Mutating an antibody Fv against a Mycenaceae acyl-CoA-binding protein

The target was the acyl-CoA-binding protein from Mycenaceae: MAKEKFEAATEIAKNLPRHASLKRSGDDALYLYGYYMQATAGDNNTPRPGASLKAKWDAWNSAKGTPKEKACTMYVERVVKILTAAGDPESKRYLAQIEAAK

The starting Fv paired a heavy chain (HC) with a light chain (LC): VH: QVQLQQSGAELARPGASVKLSCKASGYTFTDYFMSWVKQRTGQGLEWIGENDIDDGYIYHNEKFRGKATLTADKSSSTAYVQLSSLTSEDSAVYFCARHDELIGMDYWGQGTLVTVSA VL: DVLMTQTPLSLPVSLGDQASISCRSSQSDPLDIFYANLEWYLQKPGQSPKLLIYKASDRFSGVPDRFSGSGSGTDFTLKISRVEAEDLGVYYCFQASIKGNTFGGGTKLEIK

This is the structural model for those sequences.
Amino acid sequence: MAKEKFEAATEIAKNLPRHASLKRSGDDALYLYGYYMQATAGDNNTPRPGASLKAKWDAWNSAKGTPKEKACTMYVERVVKILTAAGDPESKRYLAQIEAAK
Amino acid sequence: QVQLQQSGAELARPGASVKLSCKASGYTFTDYFMSWVKQRTGQGLEWIGENDIDDGYIYHNEKFRGKATLTADKSSSTAYVQLSSLTSEDSAVYFCARHDELIGMDYWGQGTLVTVSA
Amino acid sequence: DVLMTQTPLSLPVSLGDQASISCRSSQSDPLDIFYANLEWYLQKPGQSPKLLIYKASDRFSGVPDRFSGSGSGTDFTLKISRVEAEDLGVYYCFQASIKGNTFGGGTKLEIK
């Protein structure tokens, strides 16, 4: 199910700081943030923010109109893409965890 | 070669207004916010607010609403802060800083000293 | 508004010591789930502040690797593995949140 895979991928993404190469991709962090917010809170209807918050706000805003279930799928697919590109044994274990989630 | 050149020191009387300038060079002025920061002598930093140079939208620290007015002139690549109704509490160094959305206040001006005295 | 509390206020060290500076916010920012909007700045005497760390842990261009940042939620730390004379000055954390942008009160790193 998309929801179970989303929950597994979210837990894995929270551990990205321990996998420094994955954490350092700023574009991936913003993409995951945007679809996480779209999946959990829906469309961005918050006021325009200042400089420090604008990148996150824009990422969430760019996901606007995406149904929550599809936002879960977008999120999971990006986490899978990141882990596949990394290809190390730890990343392969994370991929198996996501695949096994039902 | 990003540079922010601030205007010279100001000496003002209580109740007056001053307008400080910050001239930007070495980057595309309209691509960034410009933040302003206050520092009283021997004290810490206070964020005043910021100007989205592209369209002039202003984001304020509530403490400075009504005290500090932020503007910019795109044609001269210059940002401004006007301080109104000056009191001794406004005596401070005022910094401008380029505010990058992803990084933070990455380049700072040299600061402008404002002294308010009777 | 968010209150940022830095400790200690003053940190006397000998050159070569490890230094650790703490910054605590009064509220967690729910928008921090992938990176925190938390920065560290150094102001040397008579100079403008300079950015050291952004996103809580990323070093700005040209900042030596003896500086490291960590933390999340409400608690953040800046560490200097071996203090050099050029590191002396006042350190400020800065947090952006939907409730506003706030500097911490500062930590003065000084020689014993």

Residues are numbered sequentially along each chain, and those without an HC or LC label belong to the target. All structures and effects described here were computed, not measured.

The site had two parts. The HC covered the target's Arg48–Gly50 loop and the following helix, forming salt bridges with Arg48 and Lys54. LC CDR1 lay against a hydrophobic helical surface including Leu32, Tyr33, Tyr36 and Tyr75, and hydrogen-bonded to Ser52 and Lys56. Each mutant was made from, and compared with, the best design so far, called the template.

1. HC Y57D with LC F34Q was disfavored by the calculation. HC Tyr57 had rested against Arg48; the aspartate made no lasting contact, and HC Asp52 and HC Asp55 lost their salt bridges to that arginine, perhaps because the added carboxylate repelled them. LC Gln34 hydrogen-bonded to Tyr75 but lost the phenylalanine's contact with Tyr36. Either mutation could have been responsible.

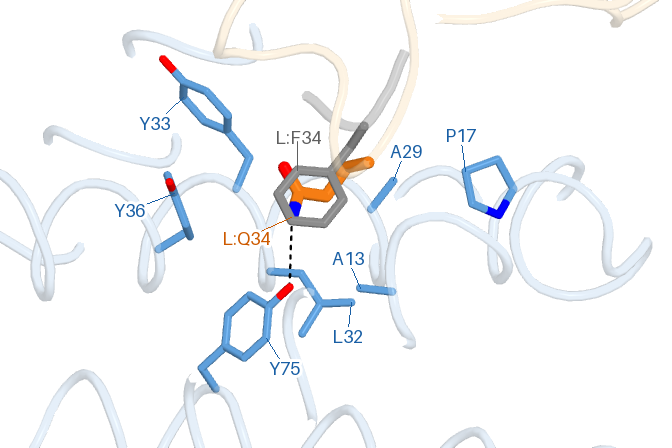
LC F34Q, with the old side chain gray, the new one orange, and target residues including Leu32, Tyr33, Tyr36 and Tyr75 blue. These views use one predicted model apiece and draw its polar contacts as dashes; the text follows the consensus of the predictions, so the two can differ.

2. Pairing HC H99W with LC A96I was strongly disfavored. HC His99 had touched Ala51 and hydrogen-bonded to Ser52, while LC Ala96 grazed Ser52 and Leu53. The mutant could not be placed reliably on the target, so crowding around Ser52 by the larger side chains was only a plausible explanation.

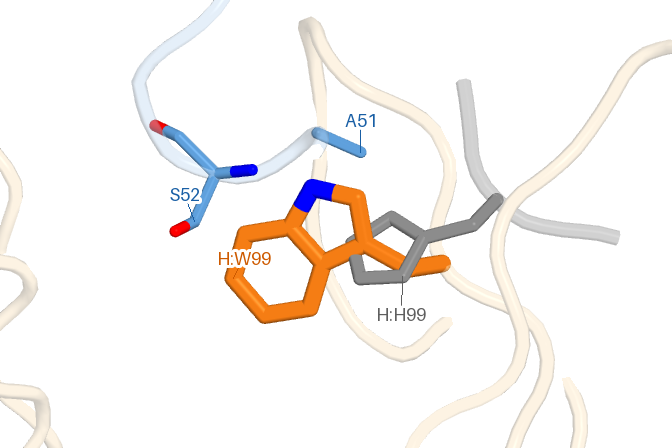
HC H99W beside target Ala51 and Ser52.

3. The calculation strongly disfavored LC N37Q plus LC K55N. LC Asn37 had contacted Leu53 and hydrogen-bonded to Lys56 and the Ser52 backbone, whereas LC Lys55 had no consistent partner. No dependable complex emerged. Glutamine's extra methylene may have misplaced the amide, although that mutation was not tested alone.

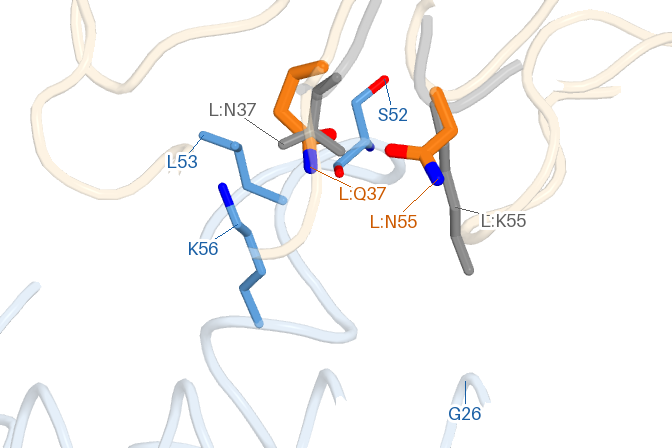
LC N37Q and LC K55N with target Gly26, Ser52, Leu53 and Lys56.

4. On its own, LC N37S was disfavored. Serine kept the hydrogen bond to the Ser52 backbone but lost asparagine's contacts with Leu53 and Lys56, probably for lack of reach in this template. New packing between LC Ala96 and Ser52 apparently did not compensate.

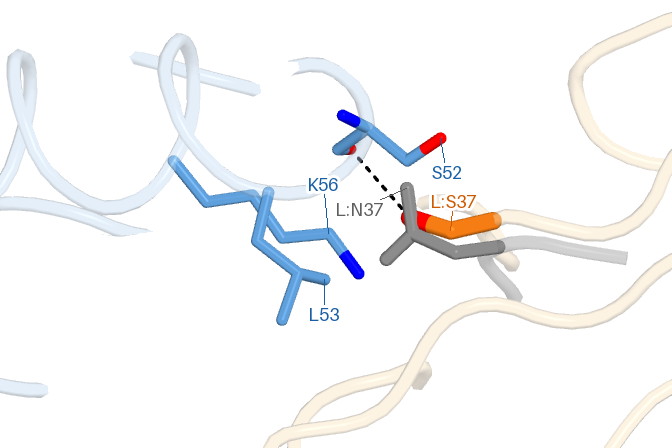
LC N37S near target Ser52, Leu53 and Lys56.

5. LC S97L was neither favored nor disfavored, and the template stayed as it was. Leucine, like serine, only brushed Leu53. Nearby contacts shifted without net benefit: Lys56, for example, exchanged a hydrogen bond with the LC Leu31 backbone for a salt bridge with LC Asp29.

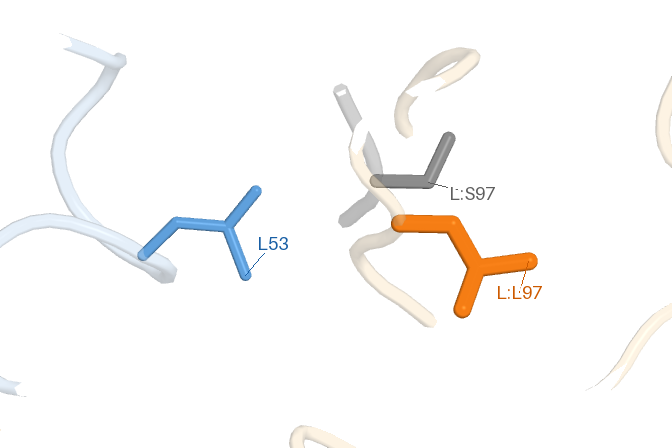
LC S97L next to target Leu53.

6. The calculation was essentially indifferent to LC Y35M with LC I98N, and neither was kept. Methionine reproduced the tyrosine's packing against Leu30 and Lys56, and the backbone hydrogen bond to Lys56 survived, suggesting that the ring was dispensable. LC residue 98 remained at the fringe of Leu53.

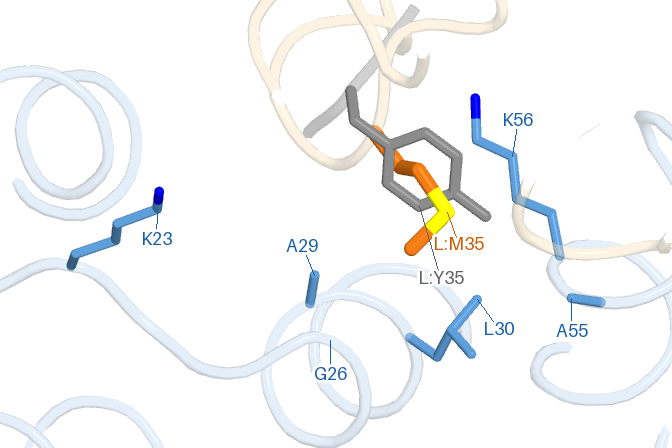
LC Y35M among target residues including Leu30, Ala55 and Lys56.

7. The mutant carrying HC D55W and LC F34K was heavily disfavored. It removed a salt-bridge partner of Arg48 and put a charge in place of the ring that had lain against Leu32, Tyr33, Tyr36 and Tyr75. Both changes looked chemically costly, but the modelled complex was too uncertain to show new contacts.

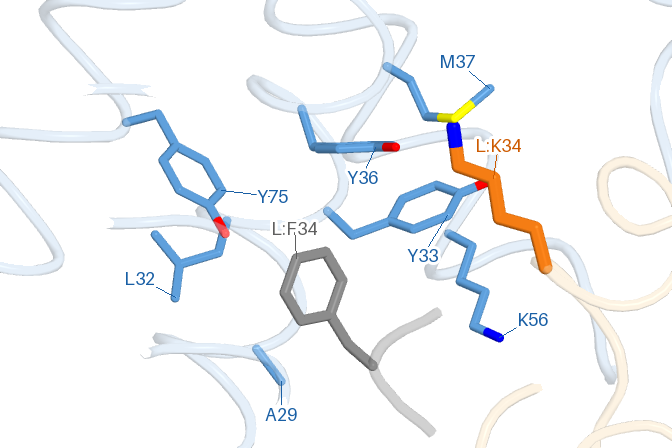
LC F34K laid onto the earlier design's pose, with target residues including Leu32, Tyr33, Tyr36 and Tyr75.

8. Together, HC L102P and LC F34W were disfavored. HC residue 102 barely reached the target before or after. LC Trp34 left the tyrosine cluster for Leu16, Pro17, Ala29 and Ile82, as though the indole were too large for the phenylalanine's place. Proline might also have altered HC CDR3.

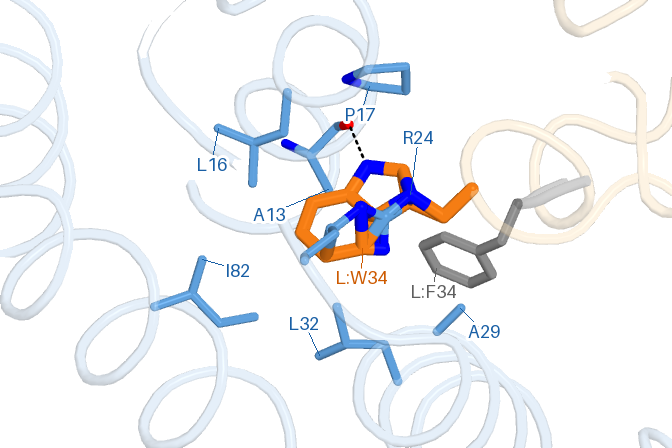
LC F34W with target residues including Leu16, Pro17, Ala29 and Ile82.

9. HC Y59E came out about neutral and was not carried forward. The tyrosine had covered Pro49 and Gly50, whereas glutamate merely skimmed Gly50. HC Tyr57 gained contact with Pro49 and a hydrogen bond to the Arg48 backbone, which may have offset the loss.

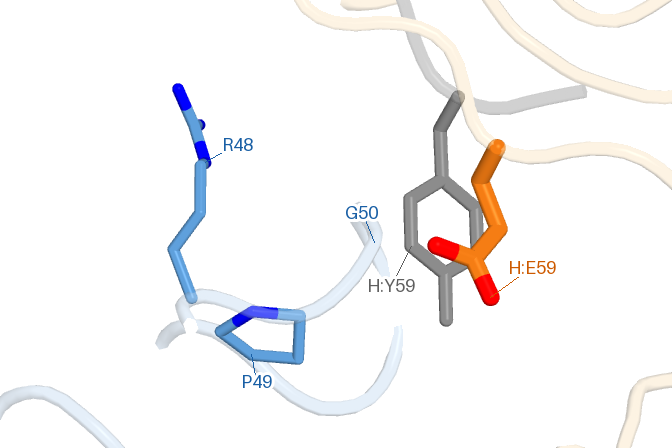
HC Y59E beside target Arg48, Pro49 and Gly50.

10. HC Y59S combined with LC N37Y was disfavored by a wide margin. The mutations removed the ring over Pro49 and Gly50 and the small amide beside Ser52, Leu53 and Lys56, and no trustworthy binding arrangement was found. Since HC position 59 had tolerated glutamate, bulk at LC position 37 was the likelier, though unproven, cause.

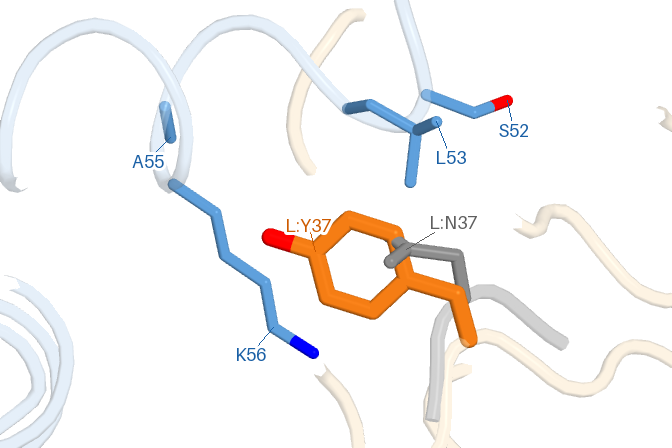
LC N37Y near target Ser52, Leu53, Ala55 and Lys56.

11. LC I33F with LC F34L was favored by the calculation and became the template. LC Ile33 had touched Tyr36, whereas the new phenylalanine reached Ala13 and Lys14. LC Leu34 retained Leu32 and Tyr33, gave up Tyr36 and Tyr75, and hydrogen-bonded through its backbone to Arg24. Moving the ring one position may have spread the loop over more of the target, but the two contributions could not be separated.

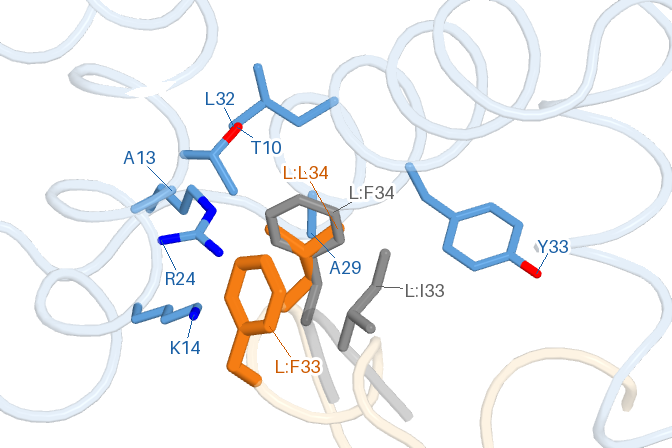
LC I33F and LC F34L with target residues including Ala13, Lys14, Arg24, Leu32 and Tyr33.

12. The calculation favored LC N37S plus LC I98T, and both entered the template. In the preceding template, LC Asn37 had held only its Leu53 contact; serine restored hydrogen bonds to Lys56 and the Ser52 backbone, while LC Ala96 took up Leu53. LC Thr98, like isoleucine, hardly met Leu53. The contrast with mutant 4 suggested that serine's value depended on the remodelled loop, although the threonine may have contributed.

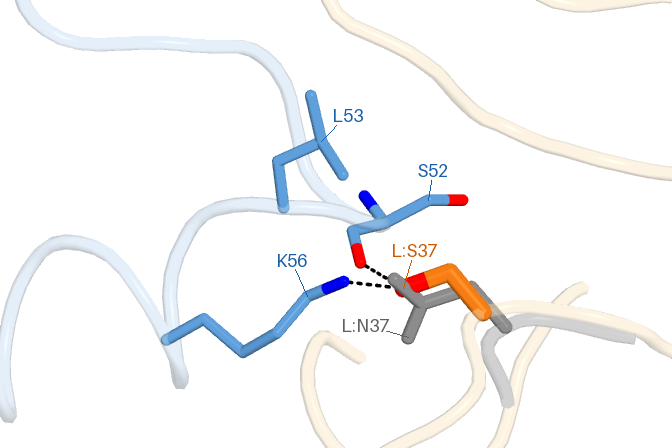
LC N37S with target Ser52, Leu53 and Lys56.

13. The single mutation LC L31G was favored and was carried forward. Glycine surrendered nearly all the leucine's packing against Tyr33, Tyr36 and Met37. However, LC Pro30 took over Met37, LC Phe33 gained Tyr36, and LC Asp32 formed a salt bridge with Lys56. Glycine's small size and backbone freedom probably let these neighbors settle against the target.

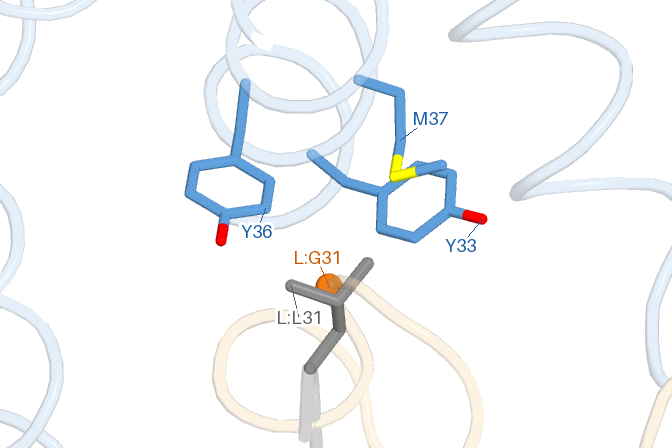
LC L31G beside target Tyr33, Tyr36 and Met37.

14. Introducing HC E101D with LC L34F was disfavored. HC Asp101 kept the Lys54 salt bridge and avoided the glutamate's close approach to Asp58. LC Phe34 touched Leu32, Tyr33, Tyr36 and Tyr75, as leucine by now did, and added Ala13. Yet the backbones of LC residues 33 and 34 lost their hydrogen bonds to Arg24, which may have outweighed those gains.

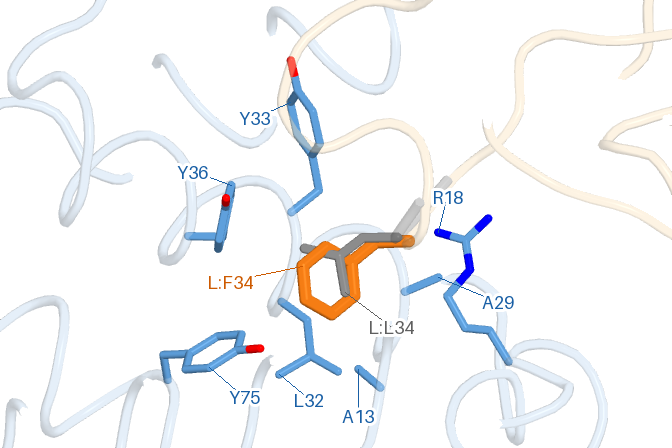
LC L34F among target residues including Ala13, Leu32, Tyr33, Tyr36 and Tyr75.

15. LC L34K with LC S37N was strongly disfavored. LC Lys34 abandoned the hydrophobic patch and Arg24 for Pro17 and Leu22. LC Phe33 lost Thr10 and Arg24, and a salt bridge between LC Asp58 and Lys23 disappeared. LC Asn37 preserved serine's hydrogen bonds, so the cost of burying lysine seemed the better explanation.

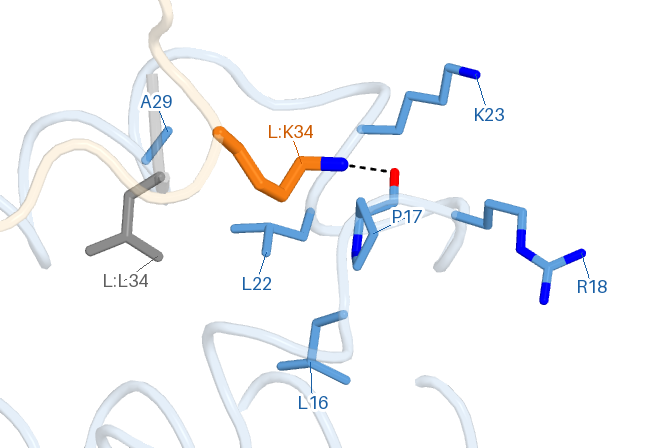
LC L34K, with the old binder laid onto the new pose, near target residues including Pro17, Leu22 and Lys23.

The best design was mutant 13, which carried LC L31G, I33F, F34L, N37S and I98T. It was strongly favored over the starting Fv, and its interface was predicted with confidence.

Its sequence was: VH: QVQLQQSGAELARPGASVKLSCKASGYTFTDYFMSWVKQRTGQGLEWIGENDIDDGYIYHNEKFRGKATLTADKSSSTAYVQLSSLTSEDSAVYFCARHDELIGMDYWGQGTLVTVSA VL: DVLMTQTPLSLPVSLGDQASISCRSSQSDPGDFLYASLEWYLQKPGQSPKLLIYKASDRFSGVPDRFSGSGSGTDFTLKISRVEAEDLGVYYCFQASTKGNTFGGGTKLEIK

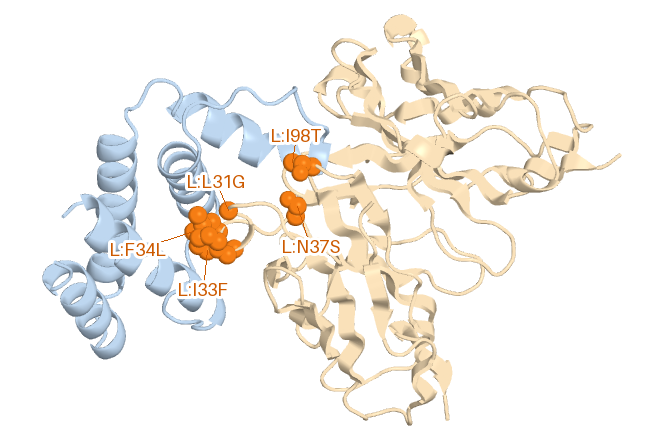
The whole final complex, with the target pale blue, the binder pale orange, and side chains that differ from the start as orange spheres.

Against this target, the predictions favored an HC that met Arg48 and Lys54 with acids (HC Asp52, HC Asp55 and HC Glu101), laid aromatic rings along the same stretch (HC Phe33 and HC Tyr57), and offered HC His99 to Ser52. In the LC, they favored glycine at position 31, an acid at 32 for Lys56, an aromatic ring at 33, a medium-sized hydrophobic residue at 34, and a small polar residue at 37, with the loop backbone positioned to bond to Arg24. HC position 59 and LC positions 35, 97 and 98 tolerated some change.

The changes to avoid, inferred mostly from paired mutations, were polar, charged or oversized side chains at LC position 34, added bulk near Ser52 at HC position 99 or LC positions 37 and 96, and removal of the residues holding Arg48.